Designing a minibinder for the strand edge of a universal stress protein

The edge of a β-sheet poses two chemical problems at once. Its backbone amides and carbonyls need precisely placed hydrogen-bond partners, while the oily side chains around them need cover from water. The site considered here, on a universal stress protein from an Acidimicrobiia bacterium, is such an edge, flanked by helices and loops. Every structure and binding outcome below is computed rather than measured.

Target sequence: MHILIATAGALPASRVADLVATISTEPFHVSVMTVIEVPLSFLDDLDDGEWRPFDDGIDEDTLREKLVRRYVEERGTRLVEPVVAALRTHGIDGRTFLEEGDDAADVIVKVAAEQHVDMIVMGATRPIFDETVWSSVSVKVMQLSTIPLVLVPGVARSFDDVERDERRRVIDEQSV

Starting binder, 74 residues: DDDDISIQPILFIDEDGDYEFSLFKKENGKKSLLAKGRFDKDGNRIDEKDSNNPEFLKEFNEFKKIVLKFLKSR

Modelled complex:
Amino acid sequence: MHILIATAGALPASRVADLVATISTEPFHVSVMTVIEVPLSFLDDLDDGEWRPFDDGIDEDTLREKLVRRYVEERGTRLVEPVVAALRTHGIDGRTFLEEGDDAADVIVKVAAEQHVDMIVMGATRPIFDETVWSSVSVKVMQLSTIPLVLVPGVARSFDDVERDERRRVIDEQSV
Amino acid sequence: DDDDISIQPILFIDEDGDYEFSLFKKENGKKSLLAKGRFDKDGNRIDEKDSNNPEFLKEFNEFKKIVLKFLKSR
């Protein structure tokens, strides 16, 4: 059984890892993915020559591709790491897919098909049972794929939780 | 032209471990809701919005067994 976990960074990592560890039966594989959209301003800066080739033999297209890939990997690693770490506490070594694209649902469905995924786990907005509120990405994934889908809502943050997180973010991250 | 019919189970798990289980049918490129219900973490139905269609209940109970196995598997 192959489970694909798709996260944009708000997925409740411990809860998802507990769920996946409970429902998985051997043999099983777990993959963790995210989709990074590279900002148009970043692409425009590369095209305007802000980035320079270092050496002879490196063309601008090759350098641009490397820089875009680095951007995707740096951003993507931060988004998947909480889920990967939570899976490791259960002895699960999740393979990562740090993808680039401007339509997360299309990319998720593409990865799921290419990797022969049996089940997709995603975040959702808080449900209203009579009218379950789905994320726009999860609605699109449901429309584009017939693969079984598990939706896990993010934890609603209290005012104290938000304030604590903002204080920690300012301390840990430089203003950039 | 293969008129494939597919069934997609969708599980929504709330904060308390209760869940909503939905079955969608894809037919001729269009999806429609076939069944939906709310259940507690032990798999007991906690809403009264039953379909009286016997074929619907049969399909729903089959997918319920599969989902509970996934939620409770060892």

The binder's first strand pairs with the target's Leu149 and Leu151, and its helix lies near the target's Leu19 and Ile23. Every swap is made in the binder, and each variant is compared with the working design, the best one so far.

1. K31L replaces a third-strand lysine that hydrogen-bonds to the backbone of target Met142 and Ser145. The variant is predicted to be a far weaker binder and is dropped. No reliable complex emerges, perhaps because leucine cannot donate hydrogen bonds to the carbonyls at this helix end.

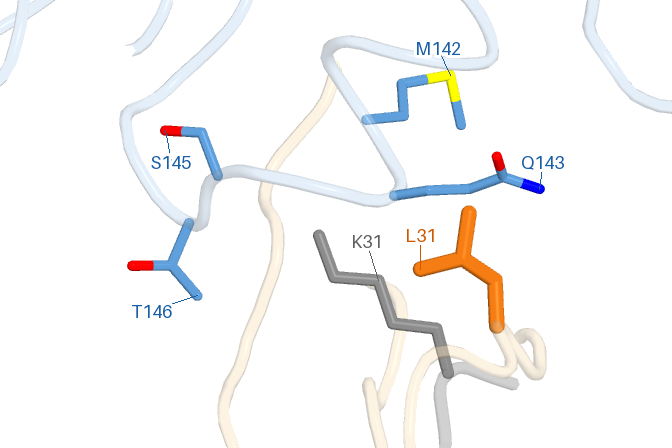
K31L beside target Met142, Gln143, Ser145 and Thr146, with the old side chain gray, the new one orange and target residues blue. Only one of the repeated predictions is pictured each time, with dashes for its possible hydrogen bonds; the discussion ignores those that don't recur across predictions.

2. I13A trims a first-strand residue that rests against target Leu19 and Val150. My guess from the modelling is that it weakens binding, so Ile13 stays. Alanine keeps the backbone bond to target Leu151 but reaches neither hydrophobic neighbor, which probably explains the loss.

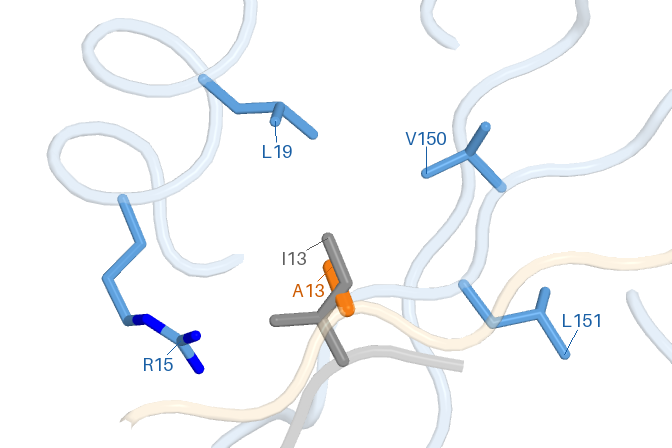
I13A with target Arg15, Leu19, Val150 and Leu151.

3. F70Q puts an amide in the binder's helix, where phenylalanine touches target Ile23. This sequence is predicted to bind about as tightly as before and is not adopted. Gln70 meets target Thr22, while binder Val67 takes over at Ile23, possibly compensating for the missing ring.

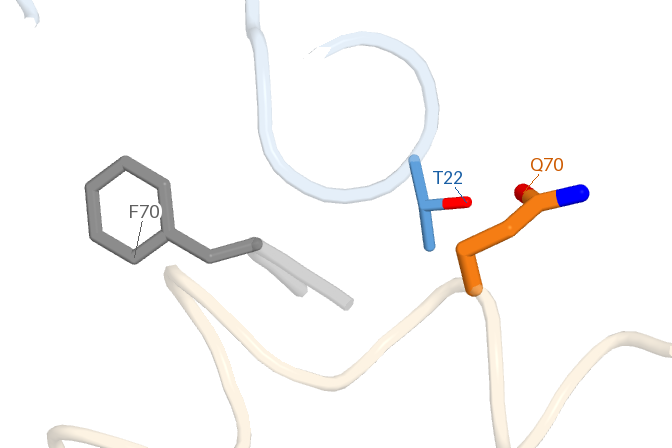
F70Q near target Thr22, with the old binder laid onto the new pose.

4. P9E changes a proline that touches target Pro148 and pairs with the backbone of target Leu149. Here's what the swap does in the model: it keeps affinity roughly unchanged, and Pro9 stays. Glutamate preserves both contacts, although binder Ile10 loses its packing on Leu149. The proline ring itself seems dispensable.

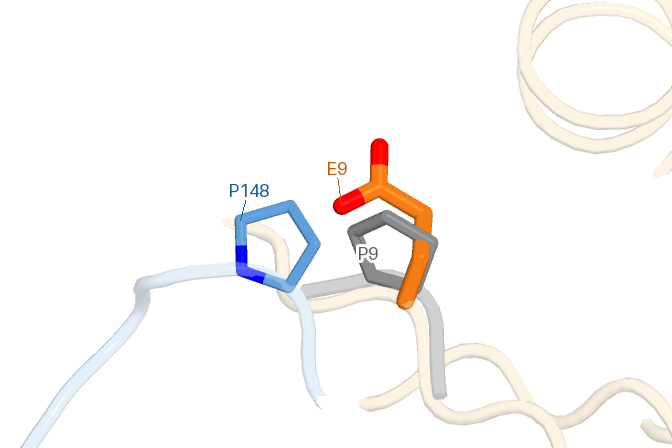
P9E beside target Pro148.

5. I10L and G37Y come together. Ile10 nestles against target Trp134, Met142 and Leu149, while Gly37 has no regular partner. This binder should, by prediction, bind far less avidly, and it is discarded. Its placement is uncertain. Leucine may suit the strand less than β-branched isoleucine, or tyrosine may crowd the binder's fold.

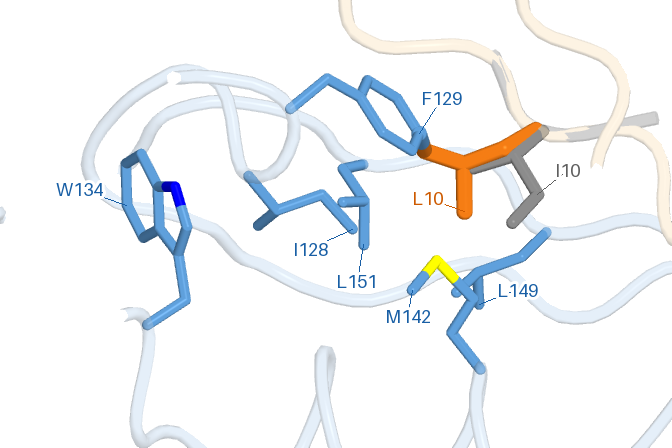
I10L among target Ile128, Phe129, Trp134, Met142, Leu149 and Leu151.

6. K36Y and R74Q replace two basic residues that only graze the target, Lys36 at Phe129 and Arg74 at Thr22. The model suggests that they leave affinity higher than before, and the variant becomes the working design. Gln74 hydrogen-bonds to target Asp18, binder Phe70 gains contact with target Arg15, and Tyr36 has no lasting target contact. The new bond is a plausible contributor, but neither swap is tested alone.

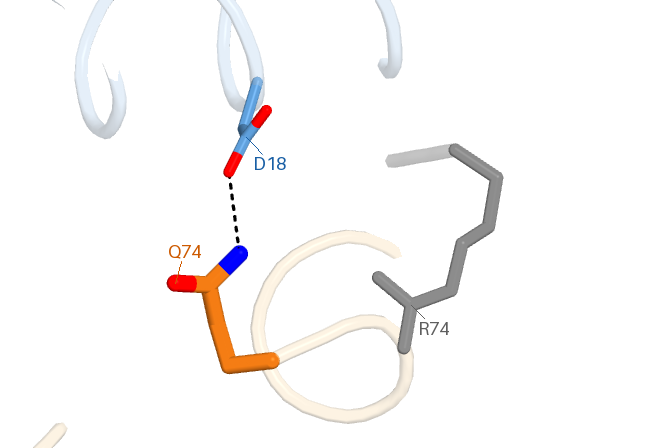
R74Q near target Asp18, with the old binder laid onto the new pose.

7. K31L is now built on the updated design, where Lys31 still bonds to the backbone of target Met142 and Ser145. It is predicted to be the weaker binder, so lysine stays. Leu31 leans on target Met142 and Gln143, and binder Lys26 picks up bonds to their backbone. That may soften the loss compared with variant 1, but both results suggest that position 31 needs a donor.

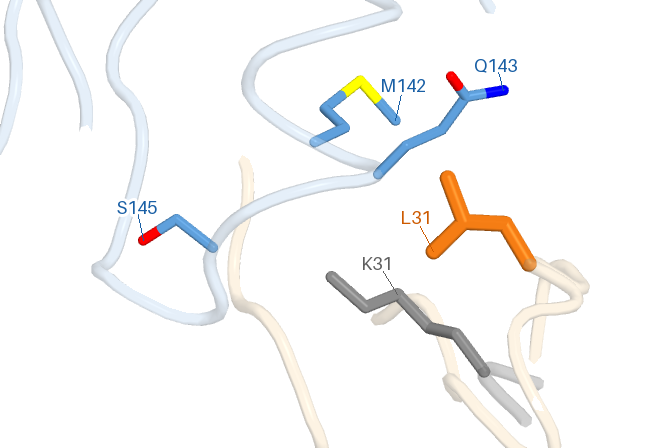
K31L with target Met142, Gln143 and Ser145.

8. Q8N shortens a side chain that bonds to the backbone of target Ser145 and Ile147 and touches Thr146 and Ile147. I expect from the model that it weakens binding, and it is set aside. Asn8 bonds to target Met142 and Ser145 instead and loses Ile147. Glutamine's extra carbon apparently places the amide better along this loop.

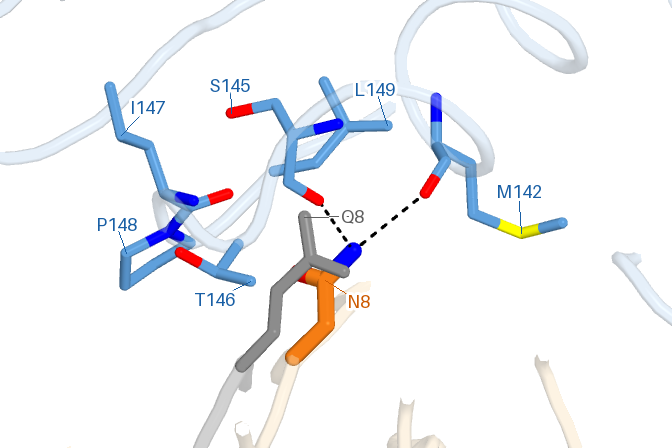
Q8N with target Met142, Ser145, Thr146, Ile147, Pro148 and Leu149.

9. Q8R changes the same loop-binding glutamine, while R38E reverses a charge that started out against target Phe129. The sequence is predicted to bind much more loosely and goes no further. The model finds no convincing arrangement. Arginine may be too long for the loop, which would fit a preference for glutamine's size, but Glu38 could also be responsible.

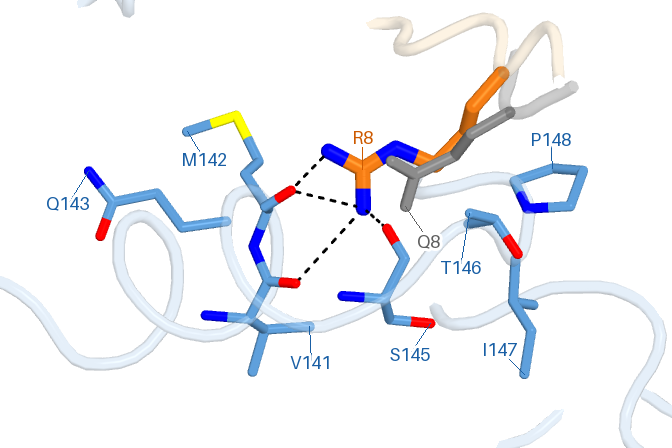
Q8R with the target stretch around Met142, Ser145, Thr146 and Ile147.

10. D14P alters the end of the first strand, where the binder's backbone bonds to target Arg15. The computed effect is lower affinity, so Asp14 remains. Pro14 keeps that bond and adds contact with target Pro153, and binder Tyr19 also bonds to Arg15. These contacts don't explain the decline, though proline might strain the adjoining turn.

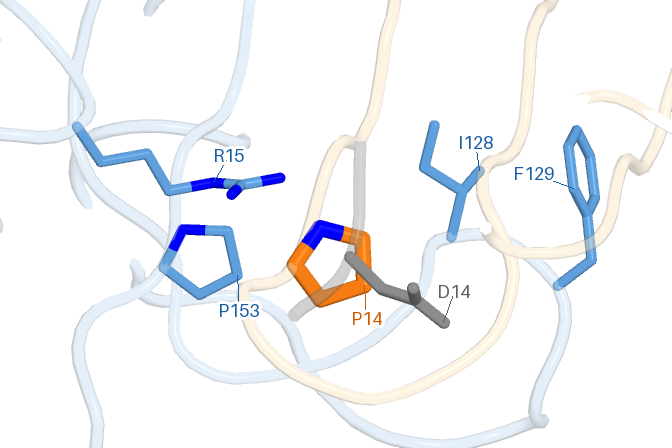
D14P with target Arg15, Ile128, Phe129 and Pro153.

11. L11N and F63H make two hydrophobic positions more polar. Leu11 pairs with target Leu149 and Leu151 and covers Val150, while Phe63 touches target Met119. This binder is expected to bind far less avidly and is rejected. No dependable structure of the complex results. Polar groups are probably costly on this oily patch, though the blame cannot be divided.

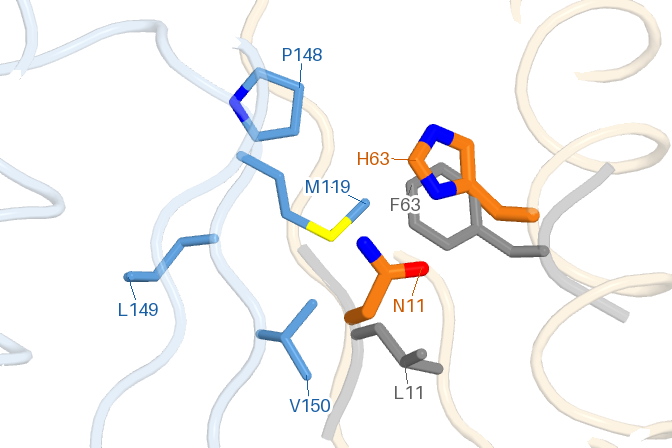
L11N and F63H with target Met119, Pro148, Leu149 and Val150.

12. F63H and K69E change helix residues that lie against target Met119 and Thr22, respectively. The model puts affinity far lower than before, and neither is kept. His63 has no consistent target contact, and Glu69 only brushes Thr22. The helix seems to lose its grip, although either swap could be the cause.

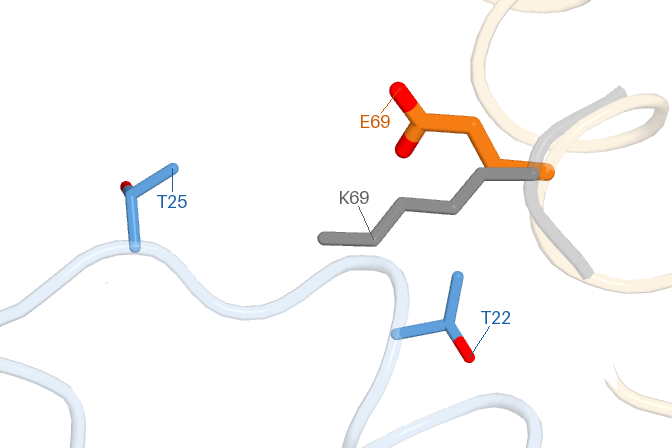
K69E near target Thr22 and Thr25.

13. D18I changes the binder's own Asp18, a second-strand residue with no steady partner on the target. The variant is predicted to be neither stronger nor weaker and is not carried forward. Ile18 finds no partner either, so its hydrophobic surface presumably adds little.

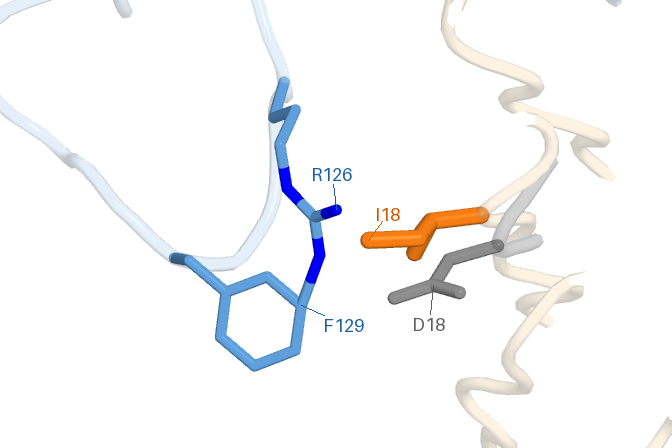
D18I with target Arg126 and Phe129.

14. F12K replaces a first-strand ring that sits against target Ala124, Leu151 and Pro153. My reading of the prediction is that it strengthens binding, and this becomes the working design. Lys12 touches only Leu151, and the binder shifts. Its Ile13 trades target Leu19 for Pro153, its Phe63 reaches target Val150, and its Ile66 reaches Leu19. A slimmer, flexible side chain may let the helix settle more snugly.

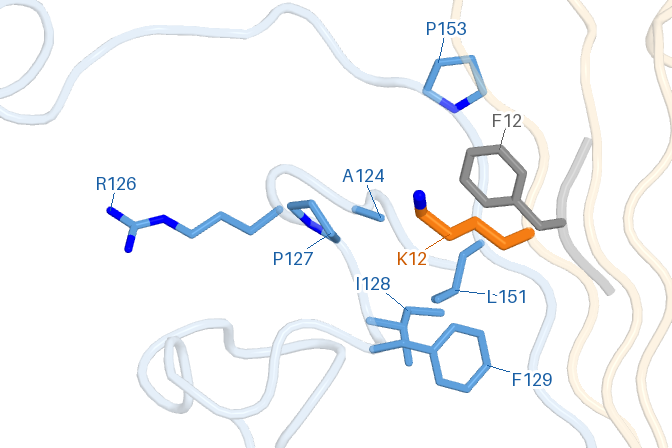
F12K with target residues including Ala124, Phe129, Leu151 and Pro153.

15. P9L and F70Y come next. Pro9 sits at target Pro148 and Leu149, while Phe70 now contacts target Arg15, Leu19, Val152 and Pro153. The sequence is predicted to bind much more loosely and is dropped. The model cannot place it with confidence. A hydroxyl may fit poorly in Phe70's new surroundings, but Leu9 is equally suspect.

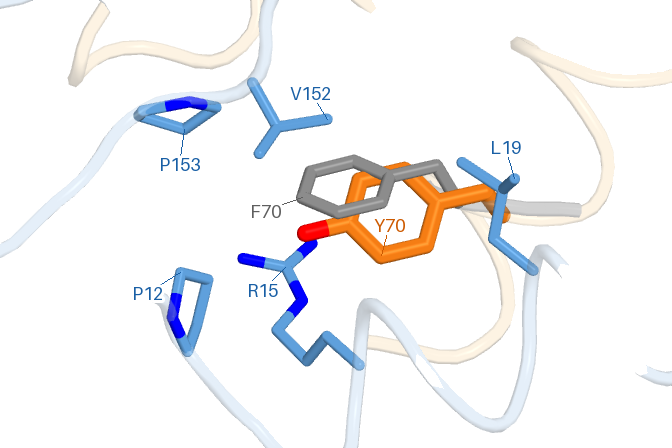
F70Y with target Pro12, Arg15, Leu19, Val152 and Pro153, with the variant laid onto the earlier design's pose.

16. P9L, again at target Pro148 and Leu149, is paired with S22Y at a second-strand position without regular target contact. Here's what they do to modelled affinity: they lower it sharply, and both are discarded. Leu9 keeps the backbone bond but loses Pro148, Tyr22 reaches target Ile128 and Phe129, and the binder moves. Packing on target Thr146, Ile147 and Leu149 thins, so either swap may be displacing the first strand.

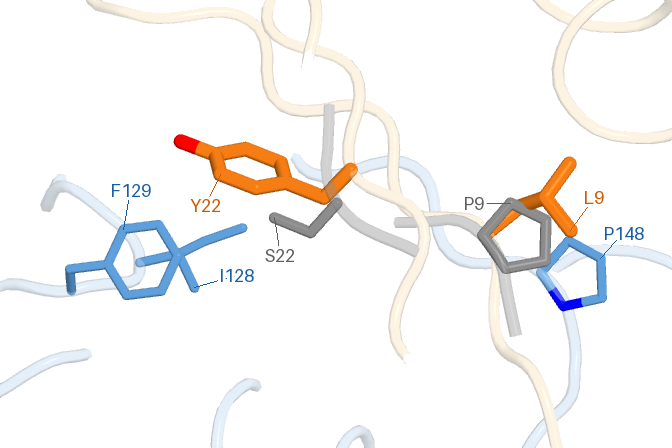
P9L and S22Y with target Ile128, Phe129 and Pro148.

17. L11F enlarges the residue that covers target Val150 and pairs with Leu149 and Leu151. The binder is predicted to bind far less avidly, so Leu11 stays. The backbone bonds survive, but the binder shifts, its Phe11 and Phe63 both miss Val150, and its Ile66 leaves target Leu19. The ring is probably too bulky here.

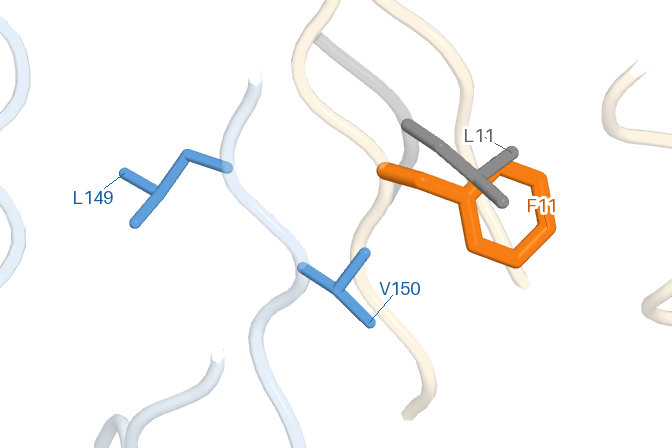
L11F beside target Leu149 and Val150.

18. L11F, again replacing the leucine over target Val150, is combined with K30V at a position with no steady target contact. The model suggests lower affinity, and the working design stands. Phe11 keeps the strand pairing but misses Val150, as does binder Ile66, again pointing to poor fit. Val30 finds no partner, so its contacts don't explain the milder loss.

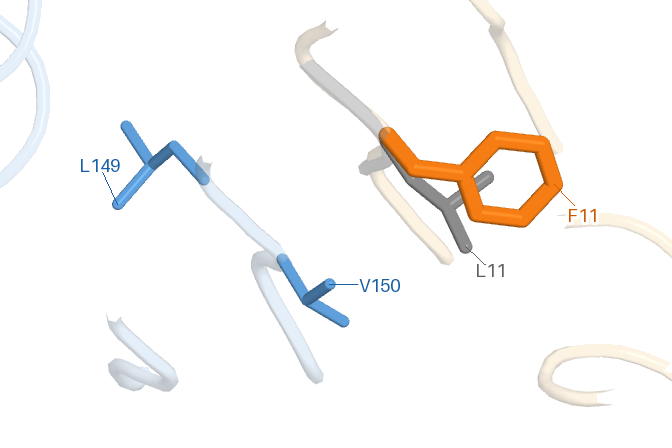
L11F, from the variant that also carries K30V, with target Leu149 and Val150.

The best design overall is variant 14, carrying F12K, K36Y and R74Q. It is predicted to bind far better than the start, with a confidently modelled interface.

Final sequence: DDDDISIQPILKIDEDGDYEFSLFKKENGKKSLLAYGRFDKDGNRIDEKDSNNPEFLKEFNEFKKIVLKFLKSQ

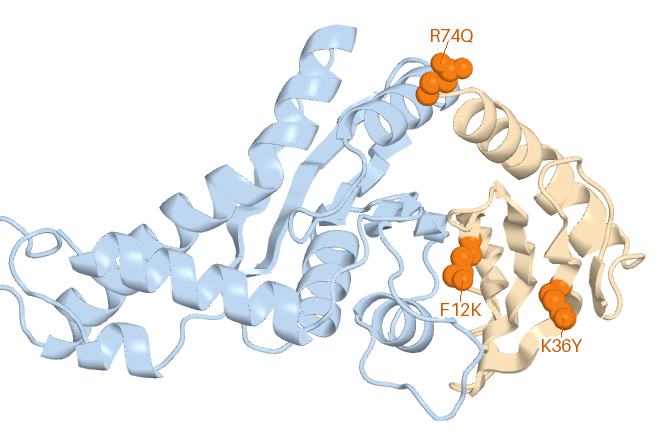
The final complex, with the target pale blue, the binder pale orange and side chains that differ from the start as orange spheres.

For this target, the predictions favor a strand whose positions 9, 11 and 13 pair with the backbone of target Leu149 and Leu151. They favor leucine at 11 over target Val150, a sizable hydrophobe such as isoleucine at 13, and lysine over phenylalanine at 12. Near the target's Met142 to Ile147, they favor hydrogen-bond donors with the reach of binder Gln8 and Lys31. The binder's Ile10, Phe63, Ile66 and Phe70 supply hydrophobic cover, although their individual importance is less certain and glutamine was tolerated at 70 in the starting design.

The predictions argue against an aromatic ring at 11, a shorter amide at 8, alanine at 13, proline at 14 and leucine at 31. Leucine at 9 and histidine at 63 also deserve caution, though both appear only alongside other swaps.